The surface this nanobody covers on its target, a DUF4439 domain-containing protein from Nocardioidaceae, is made of several helical stretches and adjoining loops, where acidic side chains lie beside nonpolar ones. Every structure and binding outcome here is computed from a model of the interface, and none is measured.

Target: MVDPSPTRRTLSRRTLVTGGLAVGAAATVLPGCSVDTPLRRDDSPRPRPLAPDVAVATTALAELRAARRAVAATTRRFPALRAALDPVGSMHRAHEASLVDAVPRGADPSTPVTPYAVPRRRPAALRALQQREQELHERLATLAARAQSGEFARLLASMGAGVQQRLATWPVS

Starting nanobody: QVQLVESGGGLVQAEGSLRLSCLVSGDIFGSYSVGWYRQAPGKQREFVARIFIIGYLEYADSVRGRFTISKDNSKKTLYLQMGSLQPEDTAVYYCRLGSSRSYWGQGTQVTVSS

The two are predicted to dock like this:
Amino acid sequence: MVDPSPTRRTLSRRTLVTGGLAVGAAATVLPGCSVDTPLRRDDSPRPRPLAPDVAVATTALAELRAARRAVAATTRRFPALRAALDPVGSMHRAHEASLVDAVPRGADPSTPVTPYAVPRRRPAALRALQQREQELHERLATLAARAQSGEFARLLASMGAGVQQRLATWPVS
Amino acid sequence: QVQLVESGGGLVQAEGSLRLSCLVSGDIFGSYSVGWYRQAPGKQREFVARIFIIGYLEYADSVRGRFTISKDNSKKTLYLQMGSLQPEDTAVYYCRLGSSRSYWGQGTQVTVSS
Repeated sequence: MVDPSPTRRTLSRRTLVTGGLAVGAAATVLPGCSVDTPLRRDDSPRPRPLAPDVAVATTALAELRAARRAVAATTRRFPALRAALDPVGSMHRAHEASLVDAVPRGADPSTPVTPYAVPRRRPAALRALQQREQELHERLATLAARAQSGEFARLLASMGAGVQQRLATWPVS
Repeated sequence: QVQLVESGGGLVQAEGSLRLSCLVSGDIFGSYSVGWYRQAPGKQREFVARIFIIGYLEYADSVRGRFTISKDNSKKTLYLQMGSLQPEDTAVYYCRLGSSRSYWGQGTQVTVSS
């Protein structure tokens, strides 16, 4: 009969044992996803990657890259909009730079370039871009709510506020 | 207007310890990953340790288990606790915020004597 250690986790040394349970899914000790065997005995508690927050960061990064490309394509098609759209483009580039910093090396997603189809007429192009910015704002708010790191959630919320600020002063066609 | 000021460097005997500090001015401390790099004489600057804004810690293999990176958001200060120091740890240590747009400190000298 196996007697579990008395109540207390006596832990410092063998916590590991089950502290994670993550091991619960651990049946799947794939090398890429494992908090692996040998680690458990010597591992002192240390911050672990927040796997959901890596996914949130890579999703946000892909969204910001797409937004930056859409603004650039619209400006290329309609150079007269440059003065109005340059602040929006600059904002997206700055947000992209911050999110690249949030992603561990090797986790930055391979992002296929999907061409953005600029509407043929300037007023329609501006409205389409405005709609994309509205959707981006909403997606950033959703991602901020999903983030587990408080600092990261605040970063995403700040980005969403920046998008909303530009929407509040959006050029009228 | 962002400044990074390192401190805590100096001369220490092998097997000794030092704690480096980096005080960050401005409101951007919580908005970037933060880390330490070092440059030994005649060598390229190399990564030491980093805290990603998502909370992940990363260490160079040469310092894993001997150095501990941490930060105090209320004091806007990044730390590097260096233990079991060896002569090969002798270098100028630099504090860094960010990656593609980054801010660097002026560095602090660490010299480990045998």

Numbering is sequential along each chain, without antibody conventions. All substitutions are in the binder, and each design is built on and compared with the baseline, the best design so far.

Q: What does S31L/I54T do to the starting design?

A: Predicted affinity falls. In the baseline, S31 in CDR1 only grazes target L155, while I54 in CDR2 rests against target D53, A102, P104 and F152. Smaller, more polar threonine may fill that site less well, but the variant has no reliable pose, and either substitution could be responsible.

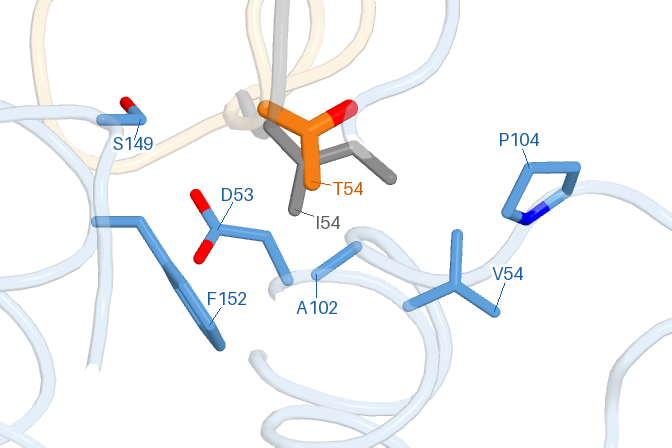
I54T overlaid on the earlier pose near target D53, A102, P104 and F152, with the old side chain gray, the new one orange and target residues blue. Each close-up shows one of several predicted models, with close polar atoms joined by dashes; the discussion ignores those that don't recur across predictions.

Q: How does G30S/I54M/S100F fare?

A: It is predicted to bind worse. G30 in CDR1 and S100 in CDR3 only brush target E151 and A97, respectively, so I54 has the most contact to lose. Methionine stays nonpolar but trades a branched shape for a flexible chain. No dependable pose emerges to show which change matters.

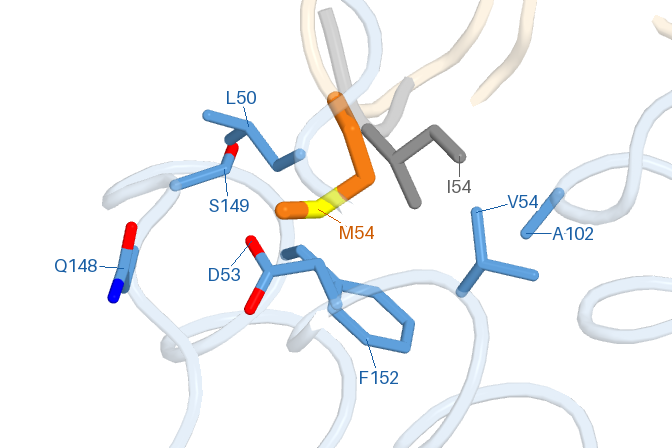
I54M overlaid on the earlier pose near target D53, V54 and F152.

Q: What about S33G/G98K?

A: The predicted effect is negative. S33 in CDR1 hydrogen-bonds to both the side chain and backbone of target D101, and glycine has no hydroxyl to contribute. Lysine also adds bulk in CDR3, where G98 just reaches D101. Either could disturb this polar site, though the new pose is uncertain.

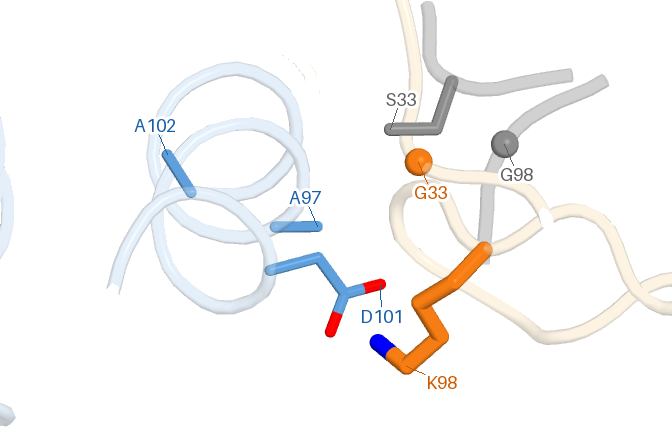
S33G/G98K with target A97, D101 and A102.

Q: What follows from G98P/S99G in CDR3?

A: Predicted affinity drops. S99 hydrogen-bonds to target D101 through its backbone and side chain. Glycine removes the hydroxyl, and proline restricts the backbone next door. A reshaped loop is a plausible cause, but the model cannot place this binder confidently.

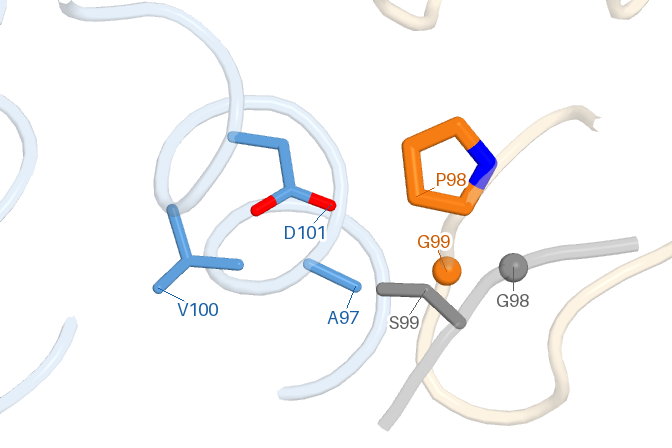
G98P/S99G with target A97, V100 and D101.

Q: What does I54T do alone?

A: This design is predicted to bind worse and lacks a trustworthy pose. With the other residues unchanged, isoleucine's nonpolar bulk against target A102, P104 and F152 appears to help hold the binder in place.

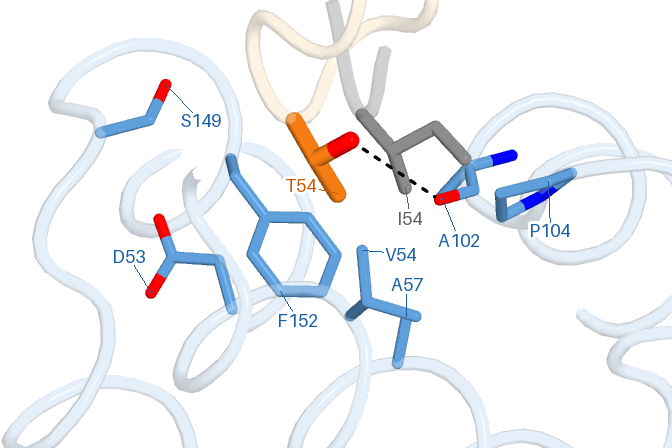
I54T with target D53, A102, P104 and F152.

Q: How does I54N/S99R compare?

A: Predicted affinity falls. Asparagine puts a polar amide in I54's largely nonpolar site, while arginine replaces the serine bonded to target D101. Its positive charge might suit that acid, but no reliable pose shows such a pairing, and the two effects cannot be separated.

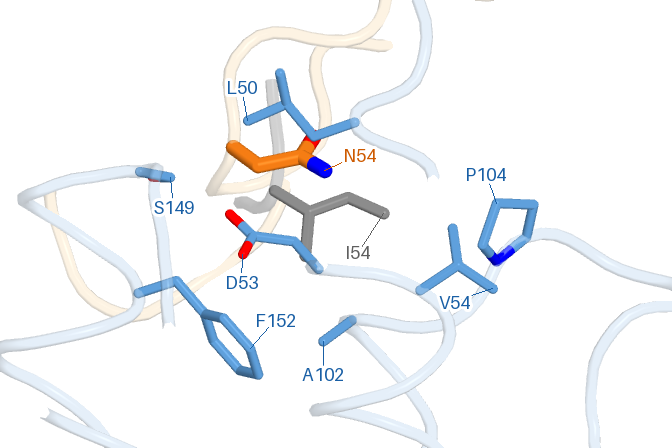
I54N overlaid on the earlier pose near target D53, P104 and F152.

Q: What happens with F52S/I53Y/Y56F in CDR2?

A: The predicted effect is negative. In the baseline, F52 lies on target V103 and P104, Y56 on P104, and I53 on A102, E151 and L155, with its backbone bonded to target S149. Losing the ring at 52 or crowding position 53 could spoil this fit, though the variant's placement is unresolved.

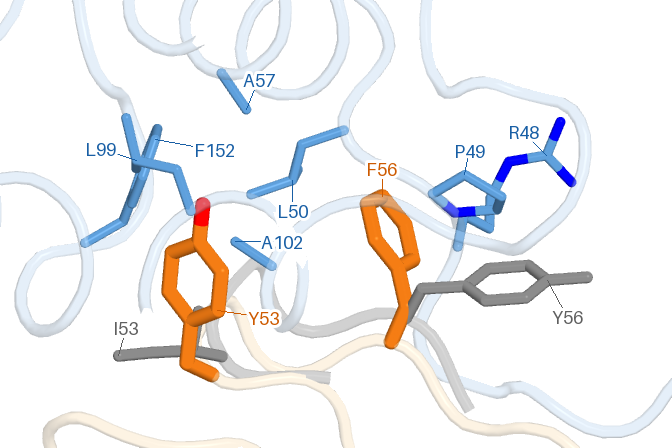
I53Y/Y56F overlaid on the earlier pose near target P49, A102 and F152.

Q: What comes of F52Y/I54T/S99K?

A: Predicted affinity rises, and this becomes the baseline. In a shifted pose, Y52 adds target A102 to its contacts with V103 and P104, while T54 retains only D53 and F152. K99 keeps the backbone bond to target D101, lies against that residue and hydrogen-bonds to the backbone of target V100 and V103, as a long chain ending in an amine can. Since I54T alone is unfavorable, one or both partners probably compensate for it or change its setting.

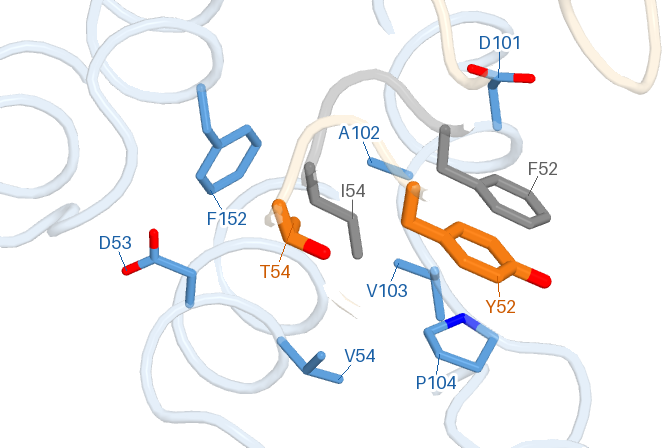
F52Y/I54T with target D53, A102, V103, P104 and F152.

Q: What does L57V/E58T do in CDR2?

A: It is predicted to bind worse. The pose shifts, and shorter valine loses L57's faint contact with target S34 and V35. Position 58 has no lasting contact before or after, so the contacts explain little.

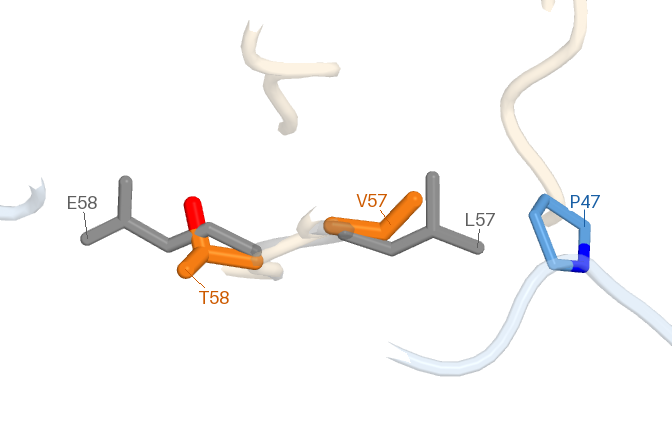
L57V/E58T near target P47, with the old binder overlaid on the new pose.

Q: How does V34M/S100D fare?

A: The predicted effect is positive, and both substitutions carry forward. Position 34 in CDR1 stays off the target, and D100 grazes target V100 where serine grazed A97. As the pose shifts, binder Y32 settles against target D101, while binder S33 loses its bond to that residue's backbone. These mixed changes offer no clear cause.

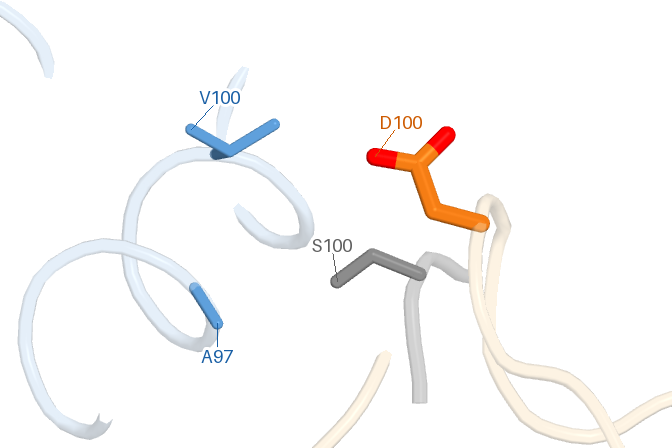
S100D with target A97 and V100.

Q: What about Y32W/I53L/G98D?

A: Predicted affinity falls sharply, leaving no reliable pose. Tryptophan enlarges the ring resting on target D101, and aspartate at 98 may repel that same acid. Leucine alters the branching of I53, which fits against target A102, E151, F152 and L155. Any of the three could contribute.

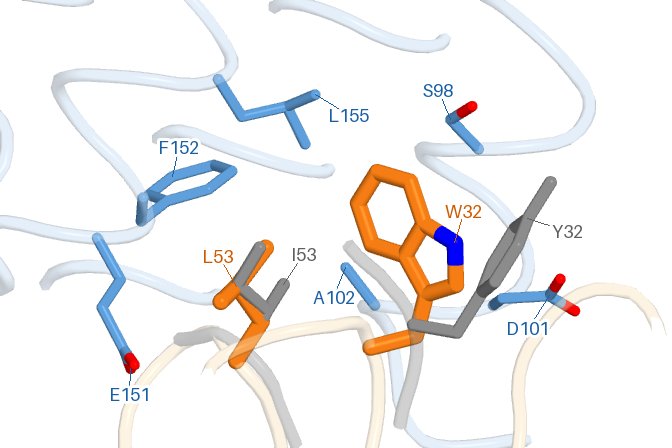
Y32W/I53L with target D101, A102, E151, F152 and L155.

Q: What is the effect of Y32K/Y56Q?

A: The design is predicted to bind better and takes over as baseline. K32 only skims target D101, where tyrosine packed. Q56 keeps target P104, exchanges V54 for L50 and hydrogen-bonds to the backbone of target A51, a natural partner for an amide. That bond may help, although both residues change and the shifted pose also brings binder R64 near like-charged target R48.

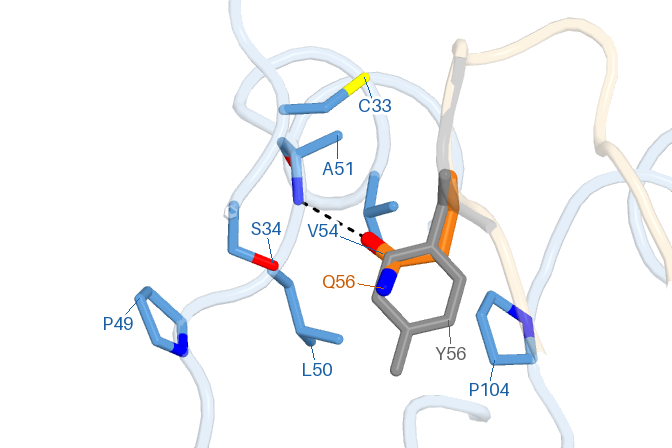
Y56Q near target L50, A51 and P104, with the old binder overlaid on the new pose.

Q: What follows from G30S/S102G?

A: Predicted affinity rises, so both are kept. S30 lies against target E151, which glycine hardly reached, while position 102 in CDR3 still makes no stable contact. The binder takes a different pose, so added contact and altered loop flexibility are both possible explanations.

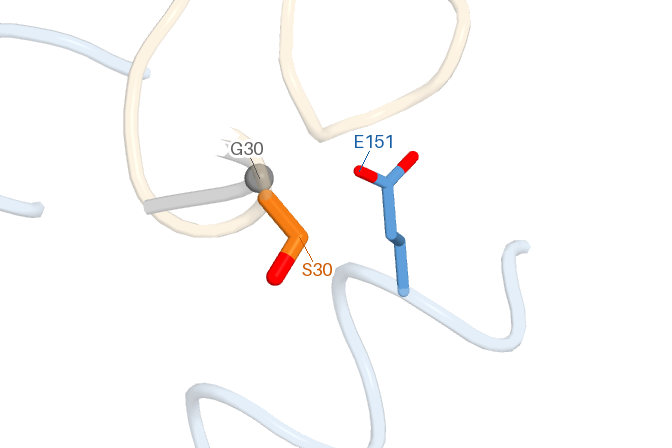
G30S near target E151, with the old binder overlaid on the new pose.

Q: What does S31A do?

A: Predicted affinity is about the same, and the baseline stands. The pose shifts, but either residue only brushes target D101, suggesting that this hydroxyl contributes little.

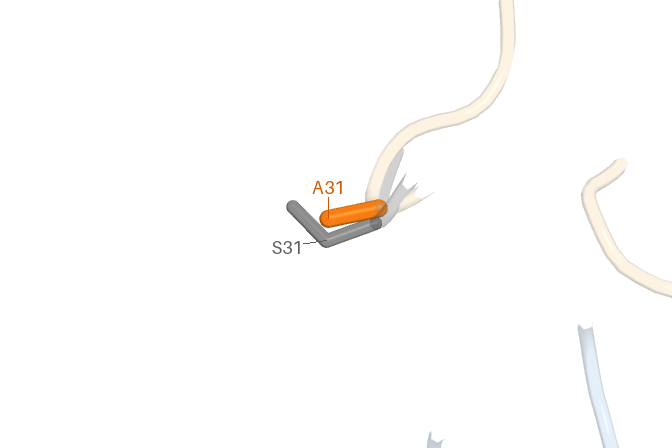
S31A, with no target residue close enough to be drawn.

Q: How does Y52H/D100Y compare?

A: It is predicted to bind far worse. In the current baseline, Y52 covers target A102 and P104, and D100 forms a salt bridge with target R105. Histidine offers a smaller, more polar ring, and tyrosine removes the bridge's negative charge. Either loss could matter, and the variant's pose is uncertain.

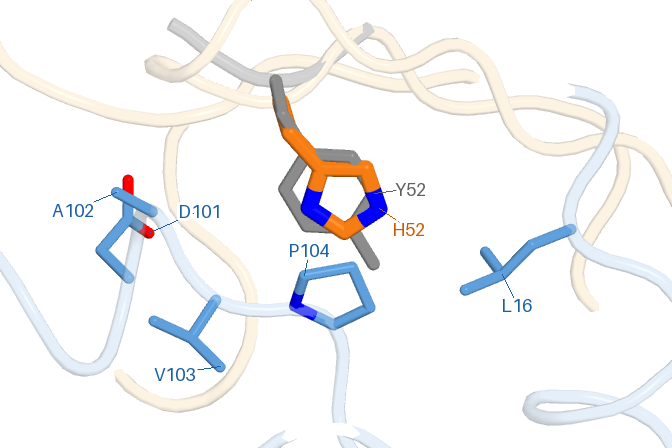
Y52H overlaid on the earlier pose near target A102, V103 and P104.

Q: What happens with Q56P?

A: The predicted effect is positive, and the substitution is kept. By this stage Q56 rests only on target V54, without its earlier hydrogen bond. In a different pose, P56 contacts both V54 and P104 of the target. Its compact nonpolar ring probably suits this patch and may also stiffen CDR2.

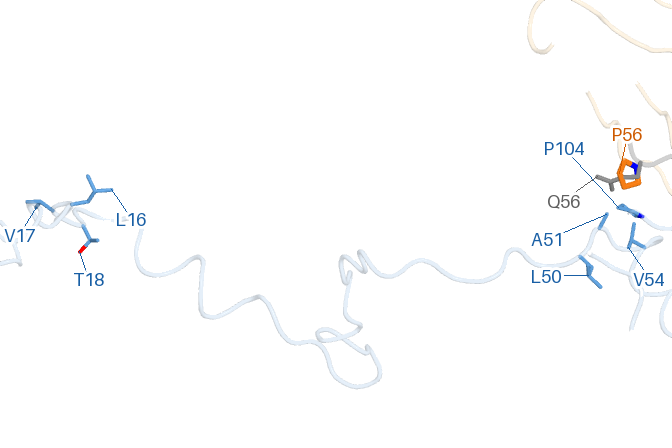
Q56P with target L50, A51, V54 and P104.

The best design overall carries G30S/Y32K/V34M/F52Y/I54T/Y56P/S99K/S100D/S102G. It has a confidently modelled interface and is predicted to bind far better than the start.

Final nanobody: QVQLVESGGGLVQAEGSLRLSCLVSGDIFSSKSMGWYRQAPGKQREFVARIYITGPLEYADSVRGRFTISKDNSKKTLYLQMGSLQPEDTAVYYCRLGKDRGYWGQGTQVTVSS

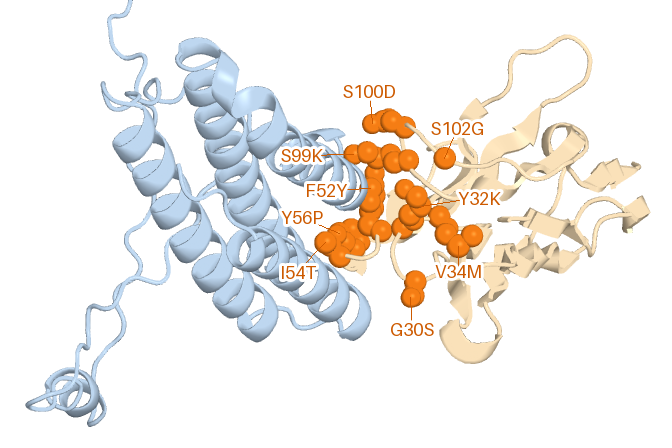
The final complex, with the target pale blue, the binder pale orange and side chains that differ from the start as orange spheres.

For this target, the predictions favor a CDR2 that covers the nonpolar patch of target V54, A102, V103, P104 and F152. That means an aromatic ring at binder position 52, isoleucine at 53 with its backbone bonded to target S149, and proline at 56. Threonine at 54 ends up hydrogen-bonded to the backbone of target A102, but it appears to depend on its surroundings.

Around that patch, the predictions favor polar partners. Binder S33 hydrogen-bonds to target D101, K99 reaches the backbone of target V100 and V103, and D100 pairs with target R105, which may offset the nearby positive charges of binder R50 and K99. Target E151 meets binder S30, a salt bridge from framework K71 and a hydrogen bond from framework N73.

The predictions disfavor I54T alone in the starting design. They also argue against shrinking the ring at 52, replacing I53 or G98, and removing the S33 hydroxyl or D100 charge, although these changes appear only in combinations, so each warning is tentative.